# Mutating a minibinder against Serendipita indica glutathione transferase

The target was a glutathione transferase from the fungus Serendipita indica, or possibly one domain of it. The site was a largely hydrophobic stretch of helical surface interrupted by a proline-containing loop. All structures and outcomes here were computational predictions, and none came from an experiment.

Target sequence: MSTGIVLHHLVDSRSQRVLWLLASPLSGEELQIPYTLKIYQRTPTKQAPPELAQVHPLGKSPVITDGDLVVAESGAIVEYLLQKYGNGRFQPPSEGLVKNIYYTHYAEGTLQNLLSNWRIYGMIGERAPWPLTYLSRIIMSKAQHAVLLPTIEASTAMVEKDLEESKTIWFAGGSEPTSADFMMLLPLEILPRAMGERIPKKIKEWVDAAHRRPAYQRALKAGGEYAYAKLLPEASEQ

Starting binder, 75 residues: SESPEERLLRLLDNASPELIELFASVIMFAAFNRGADPEEVVQYGRDLIESSDADSDPFAEFLDLLPEFFEEDDD

This is the structural model for those sequences.
Amino acid sequence: MSTGIVLHHLVDSRSQRVLWLLASPLSGEELQIPYTLKIYQRTPTKQAPPELAQVHPLGKSPVITDGDLVVAESGAIVEYLLQKYGNGRFQPPSEGLVKNIYYTHYAEGTLQNLLSNWRIYGMIGERAPWPLTYLSRIIMSKAQHAVLLPTIEASTAMVEKDLEESKTIWFAGGSEPTSADFMMLLPLEILPRAMGERIPKKIKEWVDAAHRRPAYQRALKAGGEYAYAKLLPEASEQ
Amino acid sequence: SESPEERLLRLLDNASPELIELFASVIMFAAFNRGADPEEVVQYGRDLIESSDADSDPFAEFLDLLPEFFEEDDD
Repeated sequence: MSTGIVLHHLVDSRSQRVLWLLASPLSGEELQIPYTLKIYQRTPTKQAPPELAQVHPLGKSPVITDGDLVVAESGAIVEYLLQKYGNGRFQPPSEGLVKNIYYTHYAEGTLQNLLSNWRIYGMIGERAPWPLTYLSRIIMSKAQHAVLLPTIEASTAMVEKDLEESKTIWFAGGSEPTSADFMMLLPLEILPRAMGERIPKKIKEWVDAAHRRPAYQRALKAGGEYAYAKLLPEASEQ
Repeated sequence: SESPEERLLRLLDNASPELIELFASVIMFAAFNRGADPEEVVQYGRDLIESSDADSDPFAEFLDLLPEFFEEDDD
């Protein structure tokens, strides 16, 4: 009876969002989804290890297995788990349905992609072979600021406004997180890498609220290294 | 008078975001194809602008400048 879901979890990755969901209680009597956590470490070059390709052809995380079924893509995994095992929990109120759908897809389709490109441009700026080292830093920094930053700023303003207008701290306006919130975790945690200290107030409050949930803390303890939790530290701590 | 770096900064200051993206593409090619010689990097840039609607004059100046950054290493 033990075989439930196996989460193939890479440390310091998109997979943390799925682990946050799995660590959340889905019923008042405590019927949590039974799951096994299989943790993968990054190689010395910070890449996913080759063992992940044995689970899914693209060698990426997260991936779950549920019996014979293999599901990749964070958004697909979150929707699958909530539909099959959620028992009505973590669903948006009817007024927030469209917002929940939007941010569930926006998280990967727009903001995460922008921030991934920001990081890649920065890495290229630092890693170009000599003699191009100074040239590379200048050009890639200029590209970050001319090509990527305007859209990152517009995205940040849109998210901030939507959170200001929400009836609760959560994107869909309900009393608990929904798929939108689970999916938006990582891009909002990474956002300071591009925006520095210019993170608006409601986004900071949202991240703080997510971090204060016991399920997030359980996921943080269970999942191994996750550096993104520290980019917007809690106001209360020292 | 003007160093290669100063010429580059002037090109960048006057370039549109679309043109800066093409400059960045050439840098990305060099970064991902370590060991490519200067002619390969310049040729990649020529192929890139040939398929683009971007203003080719400042890009050509960039490509002419690029080998000056490779001239090195046989001392």

Binder helix 2 ran along the site, with I20, F23, A24, I27 and M28 gathered around target I139 and M140. From helix 1, L8, L9 and L12 covered target L135, I138, I139 and K142. On helix 4, F62 met target I139, while F69 and F70 covered target L135, P131 and L132. Each variant added binder mutations to the working design, the best one up to that point.

## I27M and D73H

Together, I27M and D73H were predicted to be neutral. Methionine kept the isoleucine's contacts with target L135, S136 and I139 but lost M140. Histidine, in the binder's tail, stayed on target W130 and added P131. Binder R34 also reached target P129 and hydrogen-bonded to the backbone of R127. These additions brought no net advantage, and neither mutation was kept.

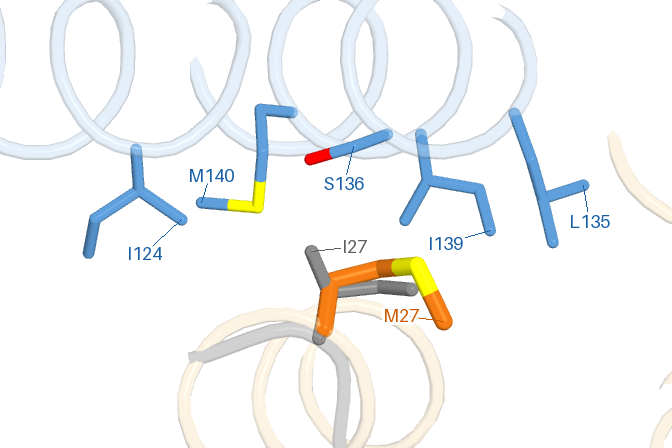
Binder I27M, with the old side chain gray and the new one orange, among target I124, L135, S136, I139 and M140 in blue. These views use one predicted model apiece and draw its polar contacts as dashes; a bond that most other predictions lack is treated as absent in the text.

## M28H and I49E

Computed binding held level with M28H and I49E. The more polar histidine retained target I124 but gave up M140, and position 49, on helix 3, made no lasting target contact in either form. The same binder R34 contacts appeared, while binder P17 left target A146 and binder F32 left target I124. Gains and losses may have cancelled, and the starting design stayed.

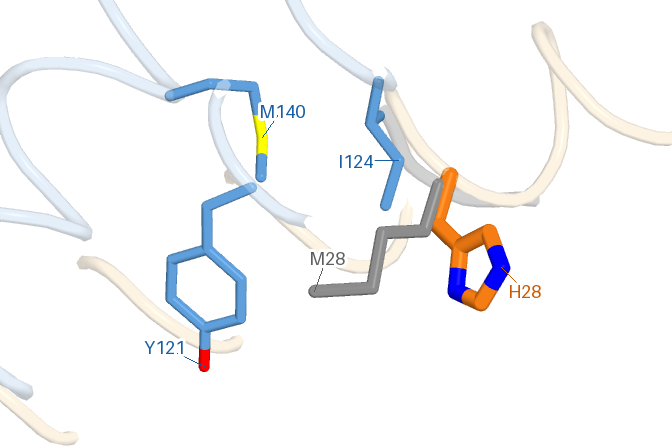
Binder M28H beside target Y121, I124 and M140.

## L66K and F69L

The variant carrying L66K and F69L ranked far lower and was dropped. On helix 4, F69 had rested against target L135, which binder L66 only grazed. The variant could not be placed reliably, so its contacts were unknown. Shrinking the aromatic side chain or bringing a charge near the target leucine could each have spoiled this hydrophobic patch.

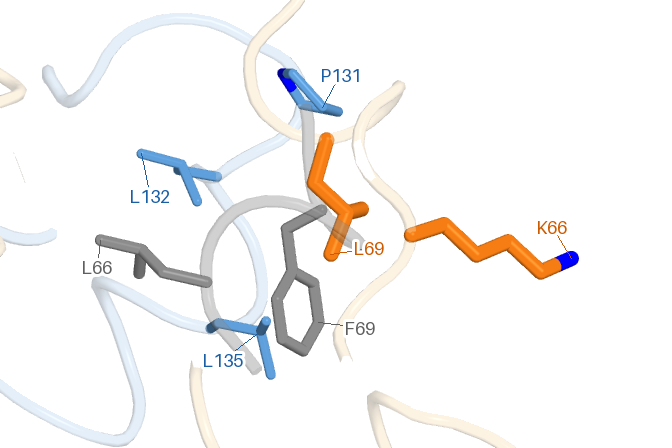
Binder F69L and L66K with target P131, L132 and L135.

## I27M and V41I

Predicted binding was stronger when I27M came with V41I. M27 again lay against target L135, S136 and I139, and I41, one carbon larger than valine, just reached target L132 from helix 3. Binder R34 engaged target R127 and P129, and binder P17 lost target A146.

Both M27 and the R34 contacts had appeared before without benefit. That hinted at a contribution from I41, perhaps by filling space near target L132, although it was never tested alone. Both mutations entered the working design.

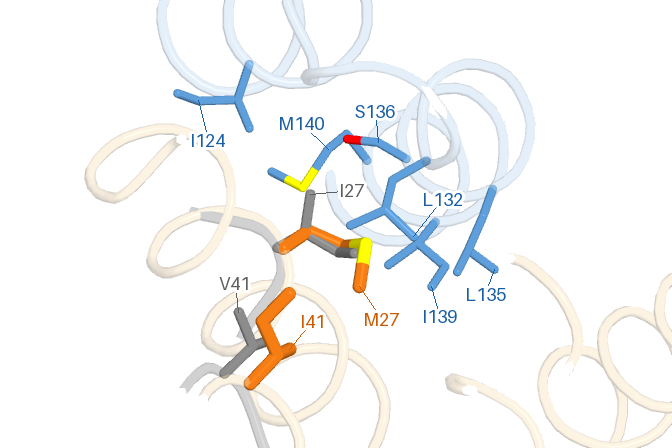
Binder I27M and V41I with target I124, L132, L135, S136, I139 and M140.

## E21M and F70A

Pairing E21M with F70A was predicted to be strongly deleterious, and the working design stood. E21 had lain against target V147, and binder F70 against target P131 and L132. No dependable arrangement emerged afterwards. Aromatic rings pack well on proline, and alanine could hardly cover the same area, so losing the ring was a plausible cause, though E21M could not be excluded.

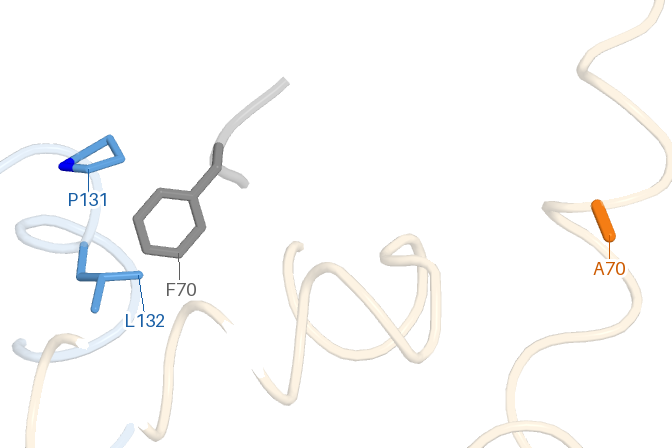
Binder F70A, laid onto the earlier design's pose, beside target P131 and L132.

## M27R and R34K

With M27R and R34K, computed binding went down sharply. The model found no convincing placement, and the pair was discarded. M27 had sat among target L135, S136 and I139, where an arginine's charge would probably be costly to bury. Lysine at 34 preserved the charge, but may not have reproduced arginine's hydrogen bond to the target R127 backbone or its contact with P129.

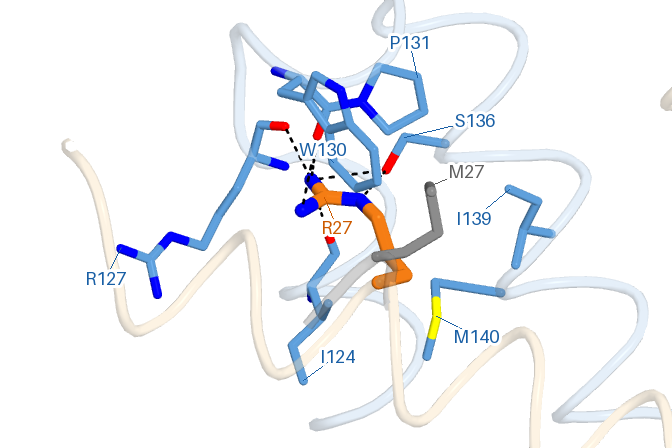
Binder M27R with target residues including I124, S136, I139 and M140.

## L12V and A31V

L12V and A31V made the design more likely to bind, by the model. The shorter side chain at 12 held target I139 but let go of K142. On helix 2, A31 had only brushed target I124 and P129, whereas valine settled against I124 and A128. Binder L8 lost target I139, and binder M27 lost target L135. Better hydrophobic packing at 31 was the most visible explanation, but the two effects were not separated. Both valines were carried forward.

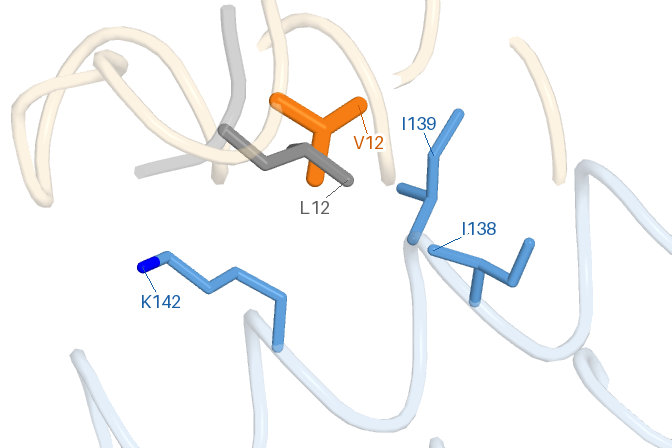
Binder L12V beside target I138, I139 and K142.

## E21R and A30E

Predicted binding became much weaker with E21R and A30E, so neither was retained. Arginine kept the contact with target V147. Glutamate at 30 pressed against target P129 and L132, which alanine had scarcely reached. Binder F69 gained target L132, but binder R34 lost its hydrogen bond to target R127. A carboxylate against nonpolar loop residues may have paid a desolvation penalty, although the charge reversal at 21 could also have mattered.

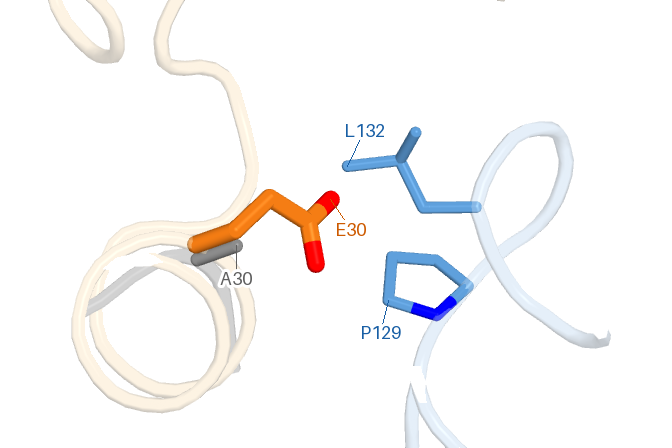
Binder A30E beside target P129 and L132.

## I20S and A30V

The combination of I20S and A30V ranked higher and became the working design. Valine covered target P129 and L132 as glutamate had, but with a nonpolar surface that presumably suited them better. Binder V31 also gained target R127. Serine gave up the isoleucine's packing against target I139, K142 and A143, leaving only glancing contacts, and binder F23 lost target I139. Whether serine helped or was merely tolerated remained unresolved.

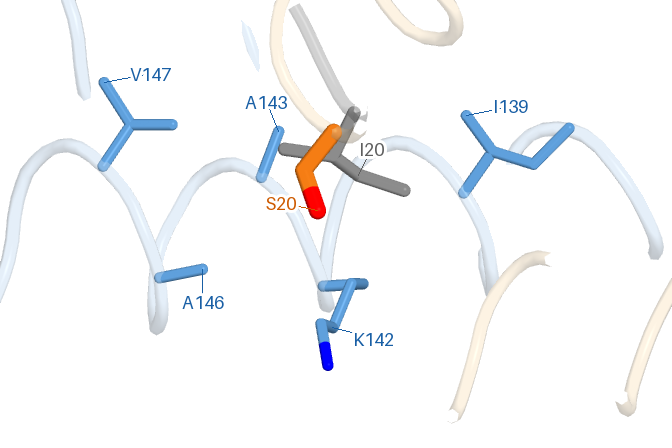
Binder I20S with target I139, K142, A143, A146 and V147.

## E21Q and D75N

E21Q with D75N left predicted binding essentially unchanged and was not adopted. Glutamine met target V147 as glutamate had, suggesting that this contact did not need a negative charge. Binder residue 75, at the C-terminus, had no stable partner on the target before or after.

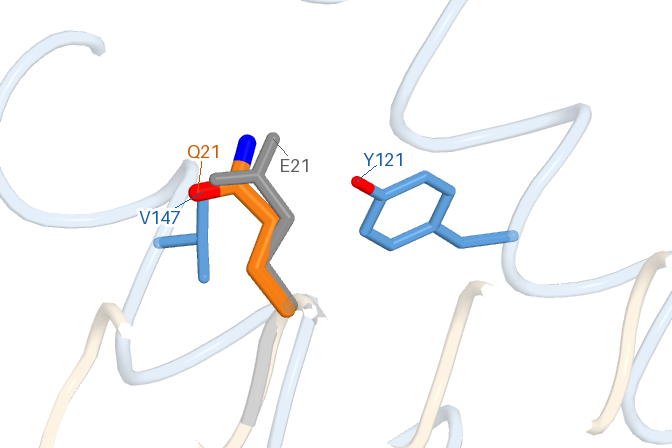
Binder E21Q beside target Y121 and V147.

## E21Q and I49E

Combined with I49E, E21Q ranked about level with the working design, which remained in place. Q21 still touched target V147, and binder position 49 stayed out of the interface. Each mutation had now appeared in two neutral pairs, making tolerance a simpler reading than cancellation.

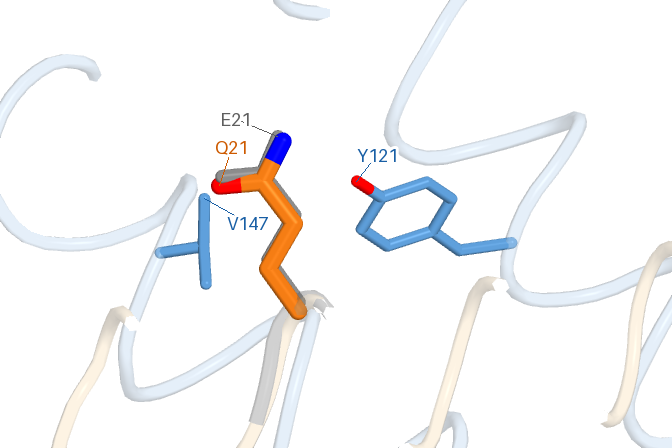
Binder E21Q, from the variant with I49E, near target Y121 and V147.

## D13W and V30P

The model rated D13W plus V30P as neutral, and neither was kept. Tryptophan preserved the backbone hydrogen bond from position 13 to target K142, and its ring found no steady contact. Proline, compact and nonpolar like valine, still covered target P129 and L132. Binder V12 gained a backbone hydrogen bond to target K142, while binder M27 lost target M140, which it touched in the working design.

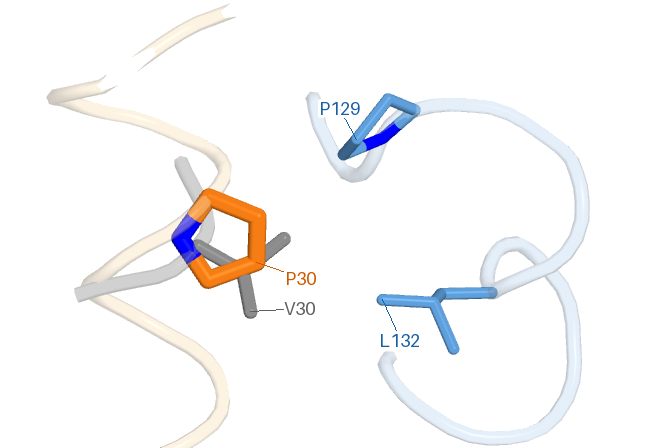
Binder V30P beside target P129 and L132.

## V31Y and D74A

After V31Y and D74A, computed binding hardly moved, and the working design was unchanged. Tyrosine held target I124 and R127 and exchanged A128 for M123, so there was apparently room for a ring. Binder F23 regained target I139, and binder F32 lost target I124. Tail position 74 made no persistent contact either way.

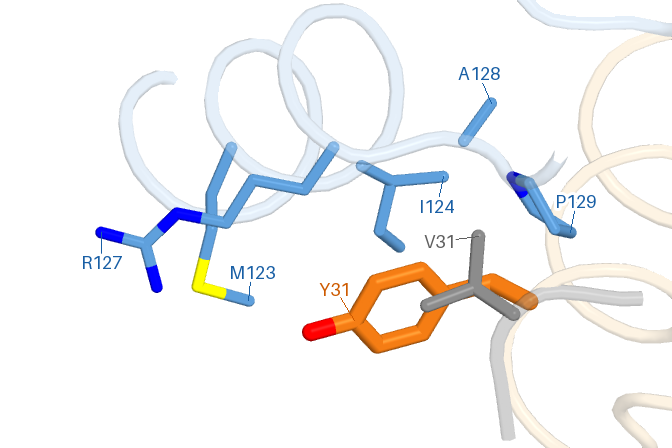
Binder V31Y with target M123, I124, R127, A128 and P129.

## A24N and V31L

A24N with V31L was far less likely to bind, by the model, and was set aside. A24 had fitted against target M140, and binder V31 against target I124, R127 and A128, but the variant gave no trustworthy complex. Since position 31 had accepted tyrosine, size alone was a poor explanation there. A larger, polar asparagine against target M140 seemed the likelier problem, though leucine's shape might have contributed.

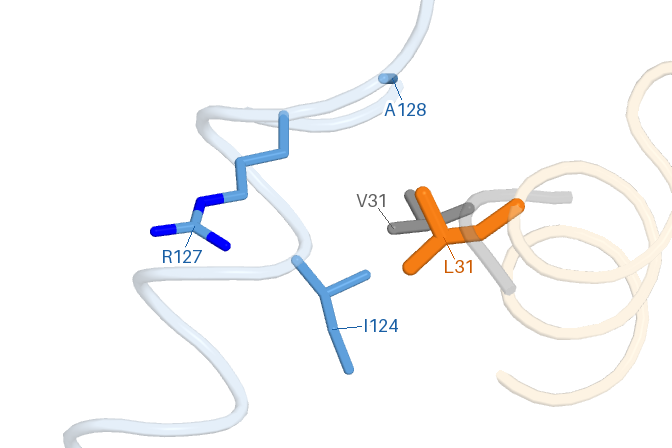
Binder V31L beside target I124, R127 and A128.

## L8F and V30H

L8F and V30H weakened predicted binding and were not carried forward. Phenylalanine kept target L135 and added I139. Histidine stayed on target P129 and L132 and hydrogen-bonded to the P129 backbone. The added contacts did not explain the decline; crowding by either ring, or partial burial of the polar histidine, was possible.

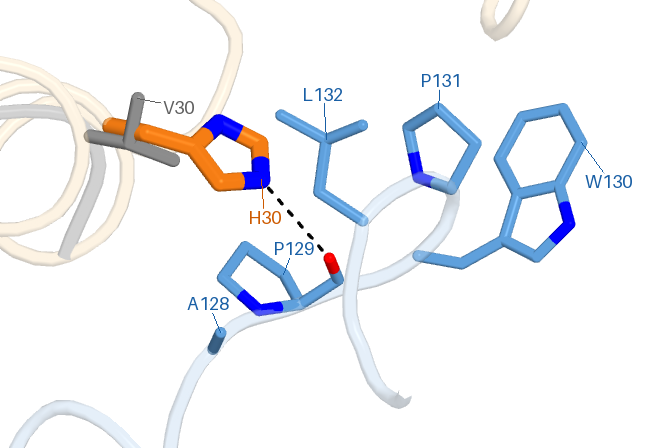
Binder V30H with target A128, P129, W130, P131 and L132.

## The design with L12V, I20S, I27M, A30V, A31V and V41I

The best design carried these six mutations, ranked far higher than the start and had a confidently predicted interface.

Final sequence: SESPEERLLRLVDNASPELSELFASVMMFVVFNRGADPEEIVQYGRDLIESSDADSDPFAEFLDLLPEFFEEDDD

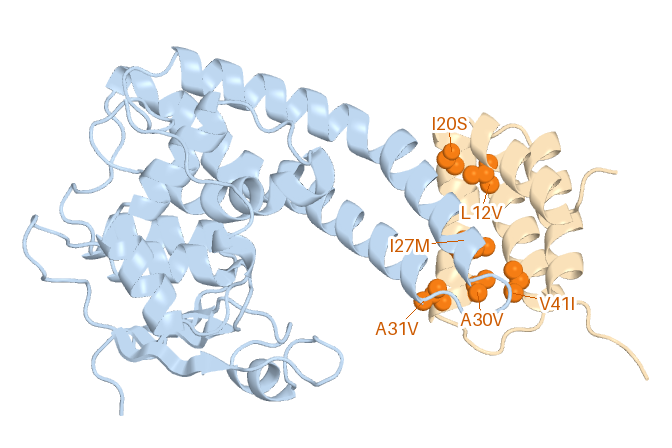
The final complex, with the target pale blue, the binder pale orange and side chains that differ from the start as orange spheres.

The predictions favored a mainly nonpolar face centred on binder helix 2: small A24 against target M140, M27 among target L132, S136, I139 and M140, and M28, V31 and F32 around target I124. Binder position 30 did best with a compact hydrophobic residue, valine or proline, against target P129 and L132, while binder position 31 also accommodated tyrosine.

On the flanks, the model favored aliphatic L8, L9 and V12 along target L135, I138 and I139, and aromatic binder F62, F69 and F70 over target I139, L135, L132 and P131. Hydrogen bonds joined binder R34 to the target R127 backbone, and the binder backbone at D13 and A15 to target K142. Binder position 21 accepted glutamate or glutamine, and changes at 49 and in the tail made little apparent difference.

With the caution that every mutation came paired, the predictions argued against charge at binder positions 27, 30 and 66, larger polar residues at 24 and 30, and removal of the rings at 69 and 70.